The target is a helix-turn-helix protein from Negativicutes: MFAMRYKQIGAKIVYYRMLKSMTQEQLAEKAGISASYLSKIEHGKYAKNLPFTTLLLIAQALDVDVCEIIKE

The starting antibody Fv, with heavy (H:) and light (L:) chains each numbered sequentially: VH: QVQLVQSGAEVKKPGASVKVSCKASGYTSNNYIMNWVRQAPGQGLEWMGDINIEYGLTQYDKKFQGRVTMTRDTSISTAYMELSRLRSDDTAVYYCARTYVDVEDNTIQEVWGQGTTVTVSS VL: DIQMTQSPSFLSASVGDRVTITCRASQGINKSLAWYQQKPEKAPKRLIYAASNLESGVPSRFSGSGSGTEFTLTISSLQPEDFATYYCQQLFLYPLTFGQGTKLEIK

Predicted starting complex, target first:
Amino acid sequence: MFAMRYKQIGAKIVYYRMLKSMTQEQLAEKAGISASYLSKIEHGKYAKNLPFTTLLLIAQALDVDVCEIIKE
Amino acid sequence: QVQLVQSGAEVKKPGASVKVSCKASGYTSNNYIMNWVRQAPGQGLEWMGDINIEYGLTQYDKKFQGRVTMTRDTSISTAYMELSRLRSDDTAVYYCARTYVDVEDNTIQEVWGQGTTVTVSS
Amino acid sequence: DIQMTQSPSFLSASVGDRVTITCRASQGINKSLAWYQQKPEKAPKRLIYAASNLESGVPSRFSGSGSGTEFTLTISSLQPEDFATYYCQQLFLYPLTFGQGTKLEIK
Repeated sequence: MFAMRYKQIGAKIVYYRMLKSMTQEQLAEKAGISASYLSKIEHGKYAKNLPFTTLLLIAQALDVDVCEIIKE
Repeated sequence: QVQLVQSGAEVKKPGASVKVSCKASGYTSNNYIMNWVRQAPGQGLEWMGDINIEYGLTQYDKKFQGRVTMTRDTSISTAYMELSRLRSDDTAVYYCARTYVDVEDNTIQEVWGQGTTVTVSS
Repeated sequence: DIQMTQSPSFLSASVGDRVTITCRASQGINKSLAWYQQKPEKAPKRLIYAASNLESGVPSRFSGSGSGTEFTLTISSLQPEDFATYYCQQLFLYPLTFGQGTKLEIK
């Protein structure tokens, strides 16, 4: 499984969210997901329930290329 | 209030390495990114890379790839940047910087360390 | 890499003046841009994030605008403490590059 990759993705979401000065609640609302679900994603806890479309919505809400979130 | 305190000035010879520390105070979470930015004398700001403090995951500017290592020790709330094979054009002030959530008003703030001067001369 | 070009590199102005500093990106960065102020011998301080949002505690005479490739920082009535060097930084694509800086000096 890709446990470390999901932790890396979560950490990058936190990074960009804080860089853009957004709270979890603000990002979750803009991405159309619950704050609870975003919190799990940010902690890398949810590989099987993290669709790529969710990552695209998060990247769009953060105003970053999704590739920056998923690379390395 | 989060504060970042960096290690003191260093003088190095070409070919040596330097390791700058950045100690954080006043925070409760390790899931954040520490940025490292440098500034050569009379020059602008240059982003070097960053590290996720909780997981130790790093990203470096290609310019420094292979010469820079960013690490952390969460037990003492300290991040490190090590630059090897120093050259005279590595003479600069090195800054650490991060964001944090102010616990009183739930706003996101940015804080910088005071800077660490590294001089590379023969 | 995304290159950030500031203009002017140097600006001379008097207290009370309105000043504008421009930052251009080599490709579109939407609104992923921050403005920093740096005084001599000090660390930079963020003034503006996401192109137009004022950082907490920053005087309202500072404002930012722009999207895509063209961005401006405006100081509506220059104060003595505003003489400094100003940098833009793009936050869209790694590496997170800075502009070369604009030094604002007393006329």

Every structure described here is computed rather than measured, as is every gain, loss or lack of change.

Q: What does asparagine do in place of L:Lys31, in CDR-L1?

A: The starting design, our first reference, cannot be placed reliably on the target, so the lysine's contacts are unknown. Predicted binding is essentially unchanged. The asparagine makes no consistent contact and is not kept.

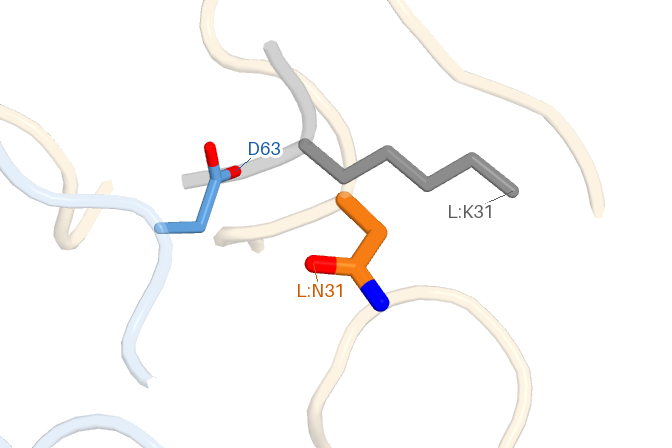
Asparagine (orange) in place of L:Lys31 (gray), with target Asp63 (blue). Dashes in these pictures mark polar contacts in a single prediction; the text follows the consensus of the predictions, so the two can differ.

Q: What about methionine in place of H:Asp50, in CDR-H2?

A: The aspartate's partners are likewise unknown. Predicted affinity is lower, so aspartate stays. The mutant's placement is also uncertain, leaving no contacts to explain why.

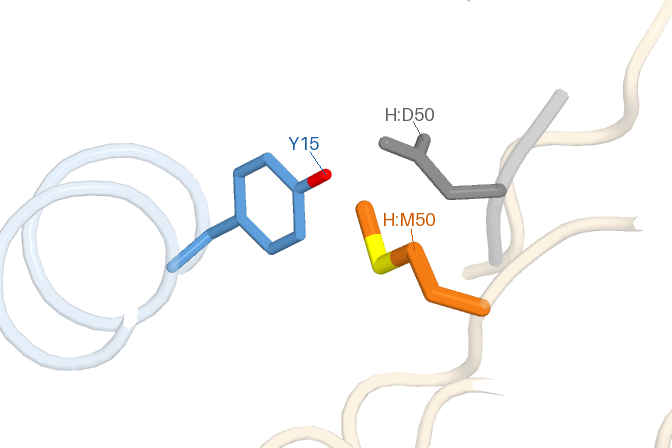
Methionine in place of H:Asp50, with target Tyr15.

Q: How does serine fare in place of H:Thr99, in CDR-H3?

A: Removing this methyl group is predicted to impair binding. Neither version docks reliably enough to suggest a cause.

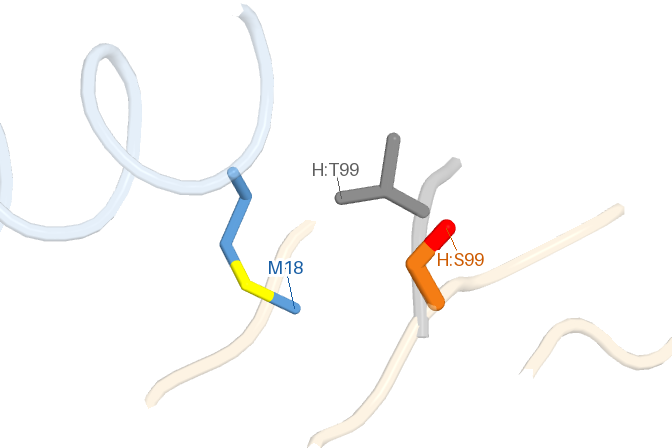
Serine in place of H:Thr99, with target Met18.

Q: And leucine in place of H:Asn31, in CDR-H1?

A: This trades a polar amide for a hydrocarbon. The mutant is predicted to bind more weakly, again without a dependable binding mode, and the starting design remains the reference.

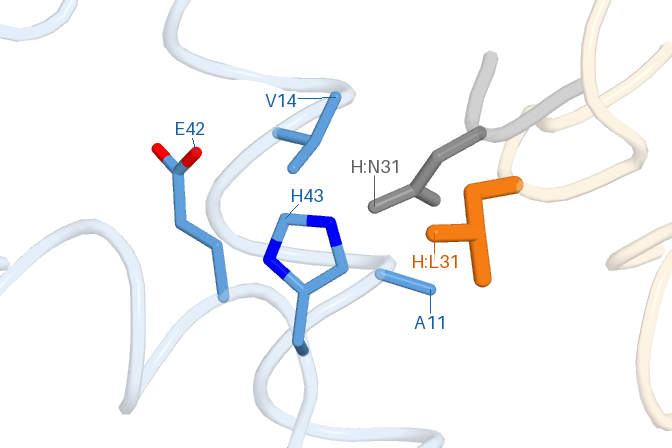
Leucine in place of H:Asn31, with target Ala11, Val14, Glu42 and His43.

Q: What happens with leucine in place of H:Asn52, in CDR-H2?

A: The asparagine has no assignable contacts. Predicted affinity is much higher, and this mutant becomes the reference. The antibody now has a defined position, with the leucine against target Val14 and Tyr15. This nonpolar stretch of helix probably suits leucine better than an amide, which is costly to bury.

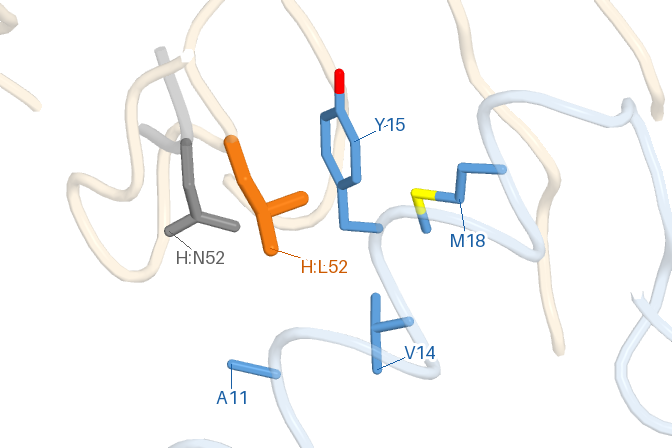
Leucine in place of H:Asn52, with the old binder overlaid on the new pose beside target Ala11, Val14, Tyr15 and Met18.

Q: What does isoleucine do in place of H:Thr99?

A: The threonine only grazes target Met18. Predicted binding is about the same, so threonine stays. Isoleucine engages Met18 no further, while H:Gln59 loses contact with target Tyr15, and H:Val101 with target Met18 and Ser21.

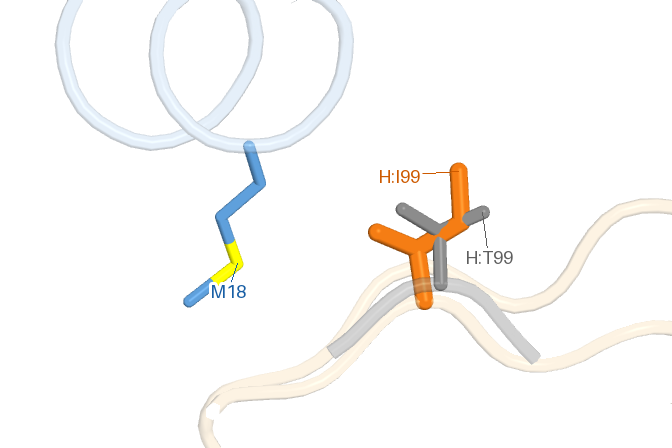
Isoleucine in place of H:Thr99, with target Met18.

Q: How about leucine in place of L:Tyr94, in CDR-L3?

A: The tyrosine hydrogen-bonds to target Tyr15 and lies against both Tyr15 and Tyr16. The mutation is predicted to improve binding greatly and is carried forward. Leucine only brushes those rings; elsewhere, H:Leu57 gains contact with target Ala11 and H:Val101 leaves target Met18. The smaller side chain may relieve crowding and let CDR-H2 settle against the helix.

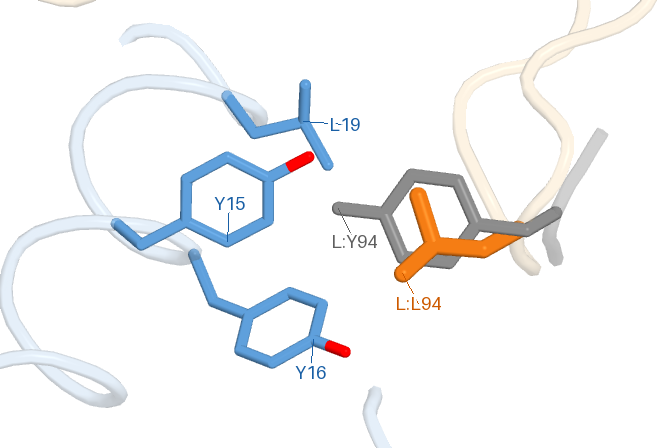
Leucine in place of L:Tyr94, with target Tyr15, Tyr16 and Leu19.

Q: What comes of phenylalanine in place of H:Val101 together with asparagine in place of L:Ser32?

A: The valine, in CDR-H3, touches target Thr23, and the serine, in CDR-L1, hydrogen-bonds to target Lys20. The double mutant is predicted to bind more tightly and becomes the reference.

Phenylalanine still touches Thr23, while asparagine rests against Lys20 and hydrogen-bonds to both it and target Asp63. H:Ile108 gains contact with target Met22. In exchange, H:Asn31 leaves target Met18, L:Phe92 leaves Asp63, and the L:Leu91 backbone loses its hydrogen bond to Lys20. An amide bridging two charged residues may help, but neither mutation can be credited alone.

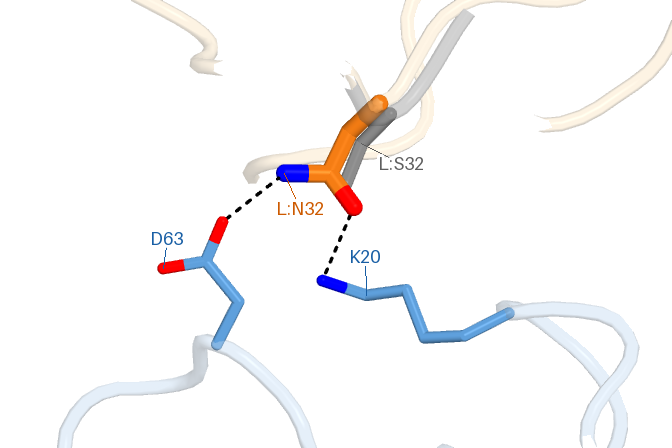
Asparagine in place of L:Ser32, with target Lys20 and Asp63.

Q: What about isoleucine in place of H:Leu57 together with aspartate in place of L:Asn30?

A: The leucine, in CDR-H2, covers target Ala11, Lys12 and Tyr15; the asparagine, in CDR-L1, touches and hydrogen-bonds to target Asp63. Predicted binding is sharply reduced, and both mutations are dropped. Isoleucine reaches only Ala11, and aspartate puts a negative charge against Asp63 without the hydrogen bond. Lost packing, charge repulsion or both could be responsible.

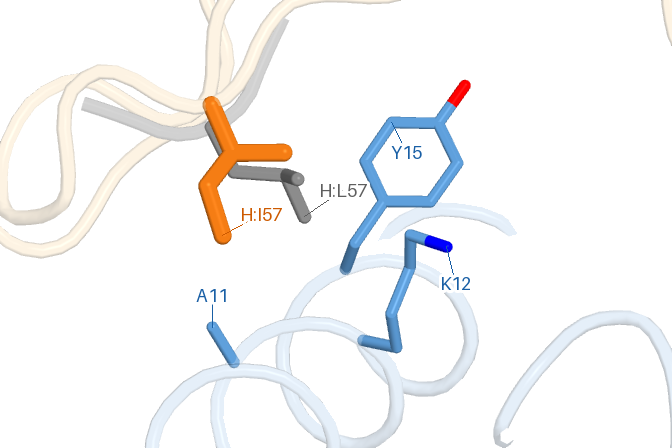
Isoleucine in place of H:Leu57, with target Ala11, Lys12 and Tyr15.

Q: How does threonine fare in place of H:Asn30, in CDR-H1?

A: This asparagine has no lasting contact with the target. Predicted affinity is little changed, and the reference stands. Threonine finds no partner either, which probably explains the indifference.

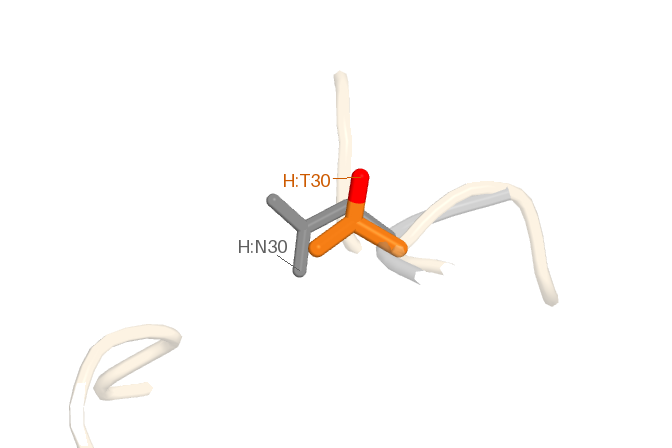
Threonine in place of H:Asn30, with no target residue near enough to draw.

Q: What happens with lysine in place of L:Asn32?

A: The asparagine hydrogen-bonds to target Lys20 and Asp63. This mutant is predicted to bind far more weakly and is set aside. The new lysine touches Lys20 but makes neither bond, and the two positive charges may repel. L:Asn30 also loses its packing against Asp63, and L:Arg46 its hydrogen bond to target Ser21. New contacts from H:Leu52 to target Met18 and L:Leu94 to target Tyr15 apparently cannot compensate.

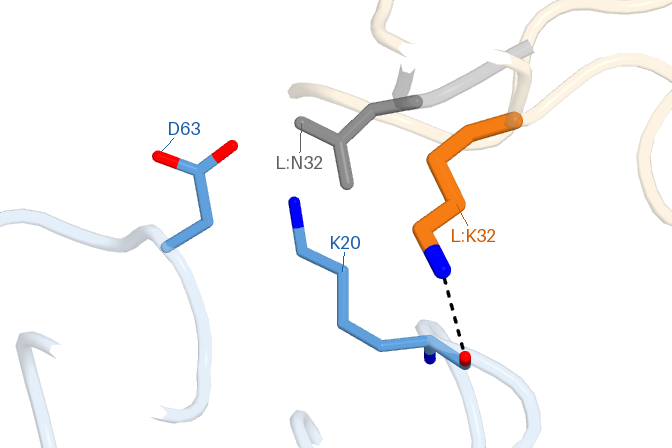
Lysine in place of L:Asn32, with target Lys20 and Asp63.

Q: And tyrosine back in place of L:Leu94?

A: The leucine makes only glancing contact with target Tyr15 and Tyr16. The reversal is predicted to impair binding, so leucine stays. Tyrosine regains both rings and the hydrogen bond to Tyr15, but H:Tyr55 loses contact with target Val14 and its bond to the target Glu42 backbone. As before, tyrosine here seems to disturb the seating of CDR-H2.

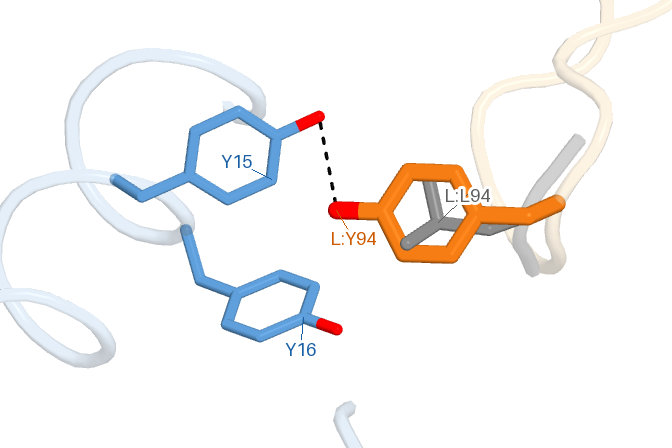
Tyrosine in place of L:Leu94, with target Tyr15 and Tyr16.

Q: What does tyrosine do in place of L:Asn30?

A: The asparagine sits against target Asp63 and hydrogen-bonds to it. Predicted binding is roughly unchanged, and the mutation is not kept. Tyrosine retains the contact without the bond. That loss may be offset as L:Phe92 returns to Asp63 and the L:Leu91 backbone bonds to target Lys20 again.

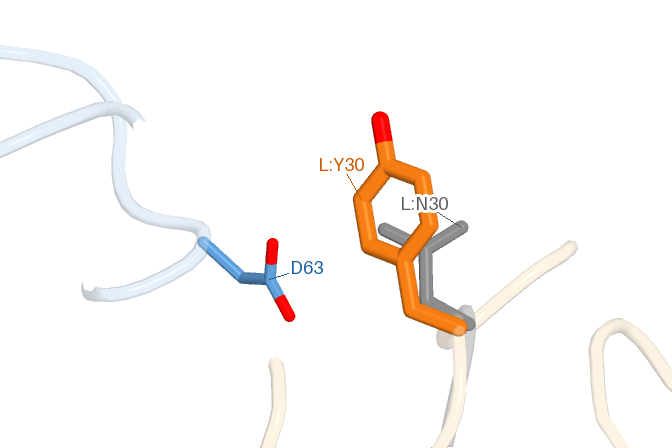
Tyrosine in place of L:Asn30, with target Asp63.

Q: How about tryptophan in place of L:Leu96, in CDR-L3?

A: The leucine rests on target Leu19. Predicted affinity stays about level, leaving the reference as it is. Tryptophan keeps that contact, reaches target Tyr16 and hydrogen-bonds to target Tyr15, while H:Tyr55 loses its bond to the target Glu42 backbone. The gains may be balanced by the cost of fitting a larger ring.

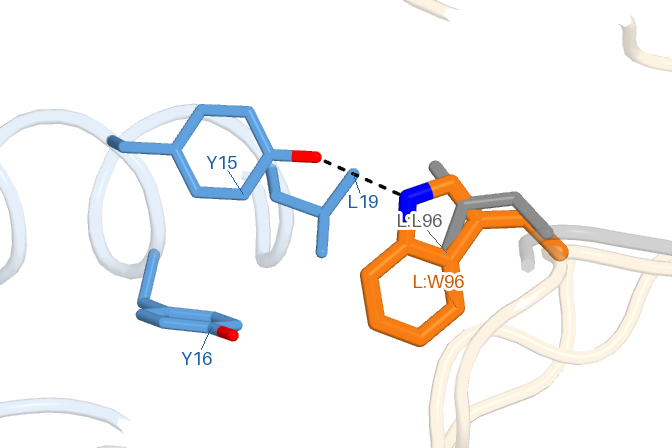
Tryptophan in place of L:Leu96, with target Tyr15, Tyr16 and Leu19.

Q: What comes of tyrosine in place of H:Leu52?

A: The leucine contacts target Ala11, Val14 and Tyr15. The mutant is predicted to bind about as tightly, and leucine is retained. Tyrosine keeps Ala11 and Val14. H:Tyr55 shifts from target Val14 and Glu42 to Lys7 and Gln8, H:Leu57 leaves Ala11, and H:Thr99 packs against target Met18. Either leucine or an aromatic ring seems able to cover this nonpolar patch.

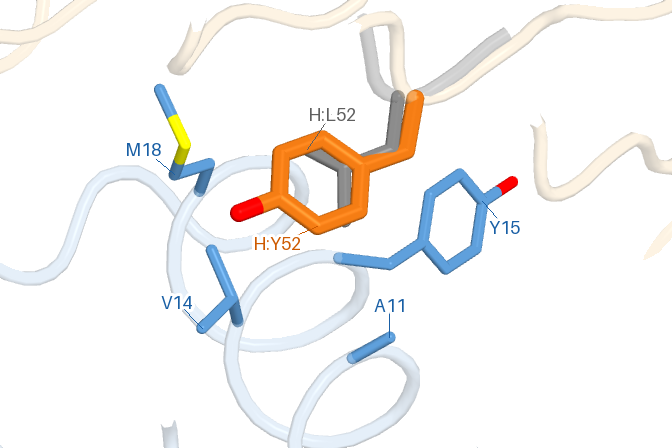
Tyrosine in place of H:Leu52, with target Ala11, Val14, Tyr15 and Met18.

The best design overall carries H:Leu52, H:Phe101, L:Asn32 and L:Leu94, and its predicted affinity is far higher than the starting design's: VH: QVQLVQSGAEVKKPGASVKVSCKASGYTSNNYIMNWVRQAPGQGLEWMGDILIEYGLTQYDKKFQGRVTMTRDTSISTAYMELSRLRSDDTAVYYCARTYFDVEDNTIQEVWGQGTTVTVSS VL: DIQMTQSPSFLSASVGDRVTITCRASQGINKNLAWYQQKPEKAPKRLIYAASNLESGVPSRFSGSGSGTEFTLTISSLQPEDFATYYCQQLFLLPLTFGQGTKLEIK

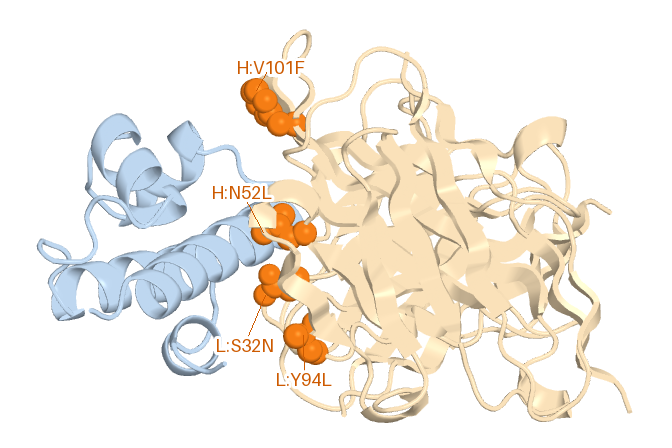
The final complex, with the target pale blue, the binder pale orange and side chains that differ from the start as orange spheres.

Q: What does this target want from a binder?

A: The predictions favor nonpolar cover for the target helix from Ala11 to Leu19, supplied by H:Ile33, H:Tyr55, H:Leu57, L:Leu91, L:Leu96 and leucine or tyrosine at H:52. H:Asp50 adds a hydrogen bond to target Tyr15. The target loop from Ser21 to Thr23 is met by H:Phe101, H:Ile108, L:Arg46 and L:Tyr49. Around target Lys20 and Asp63, neutral side chains are favored: asparagine at L:32, and asparagine or tyrosine at L:30.

The predictions argue against asparagine at H:52, lysine at L:32, and isoleucine at H:57 combined with aspartate at L:30. They also prefer leucine to tyrosine at L:94, even though tyrosine makes more direct contact, so a side chain is best judged by its effect on the whole interface.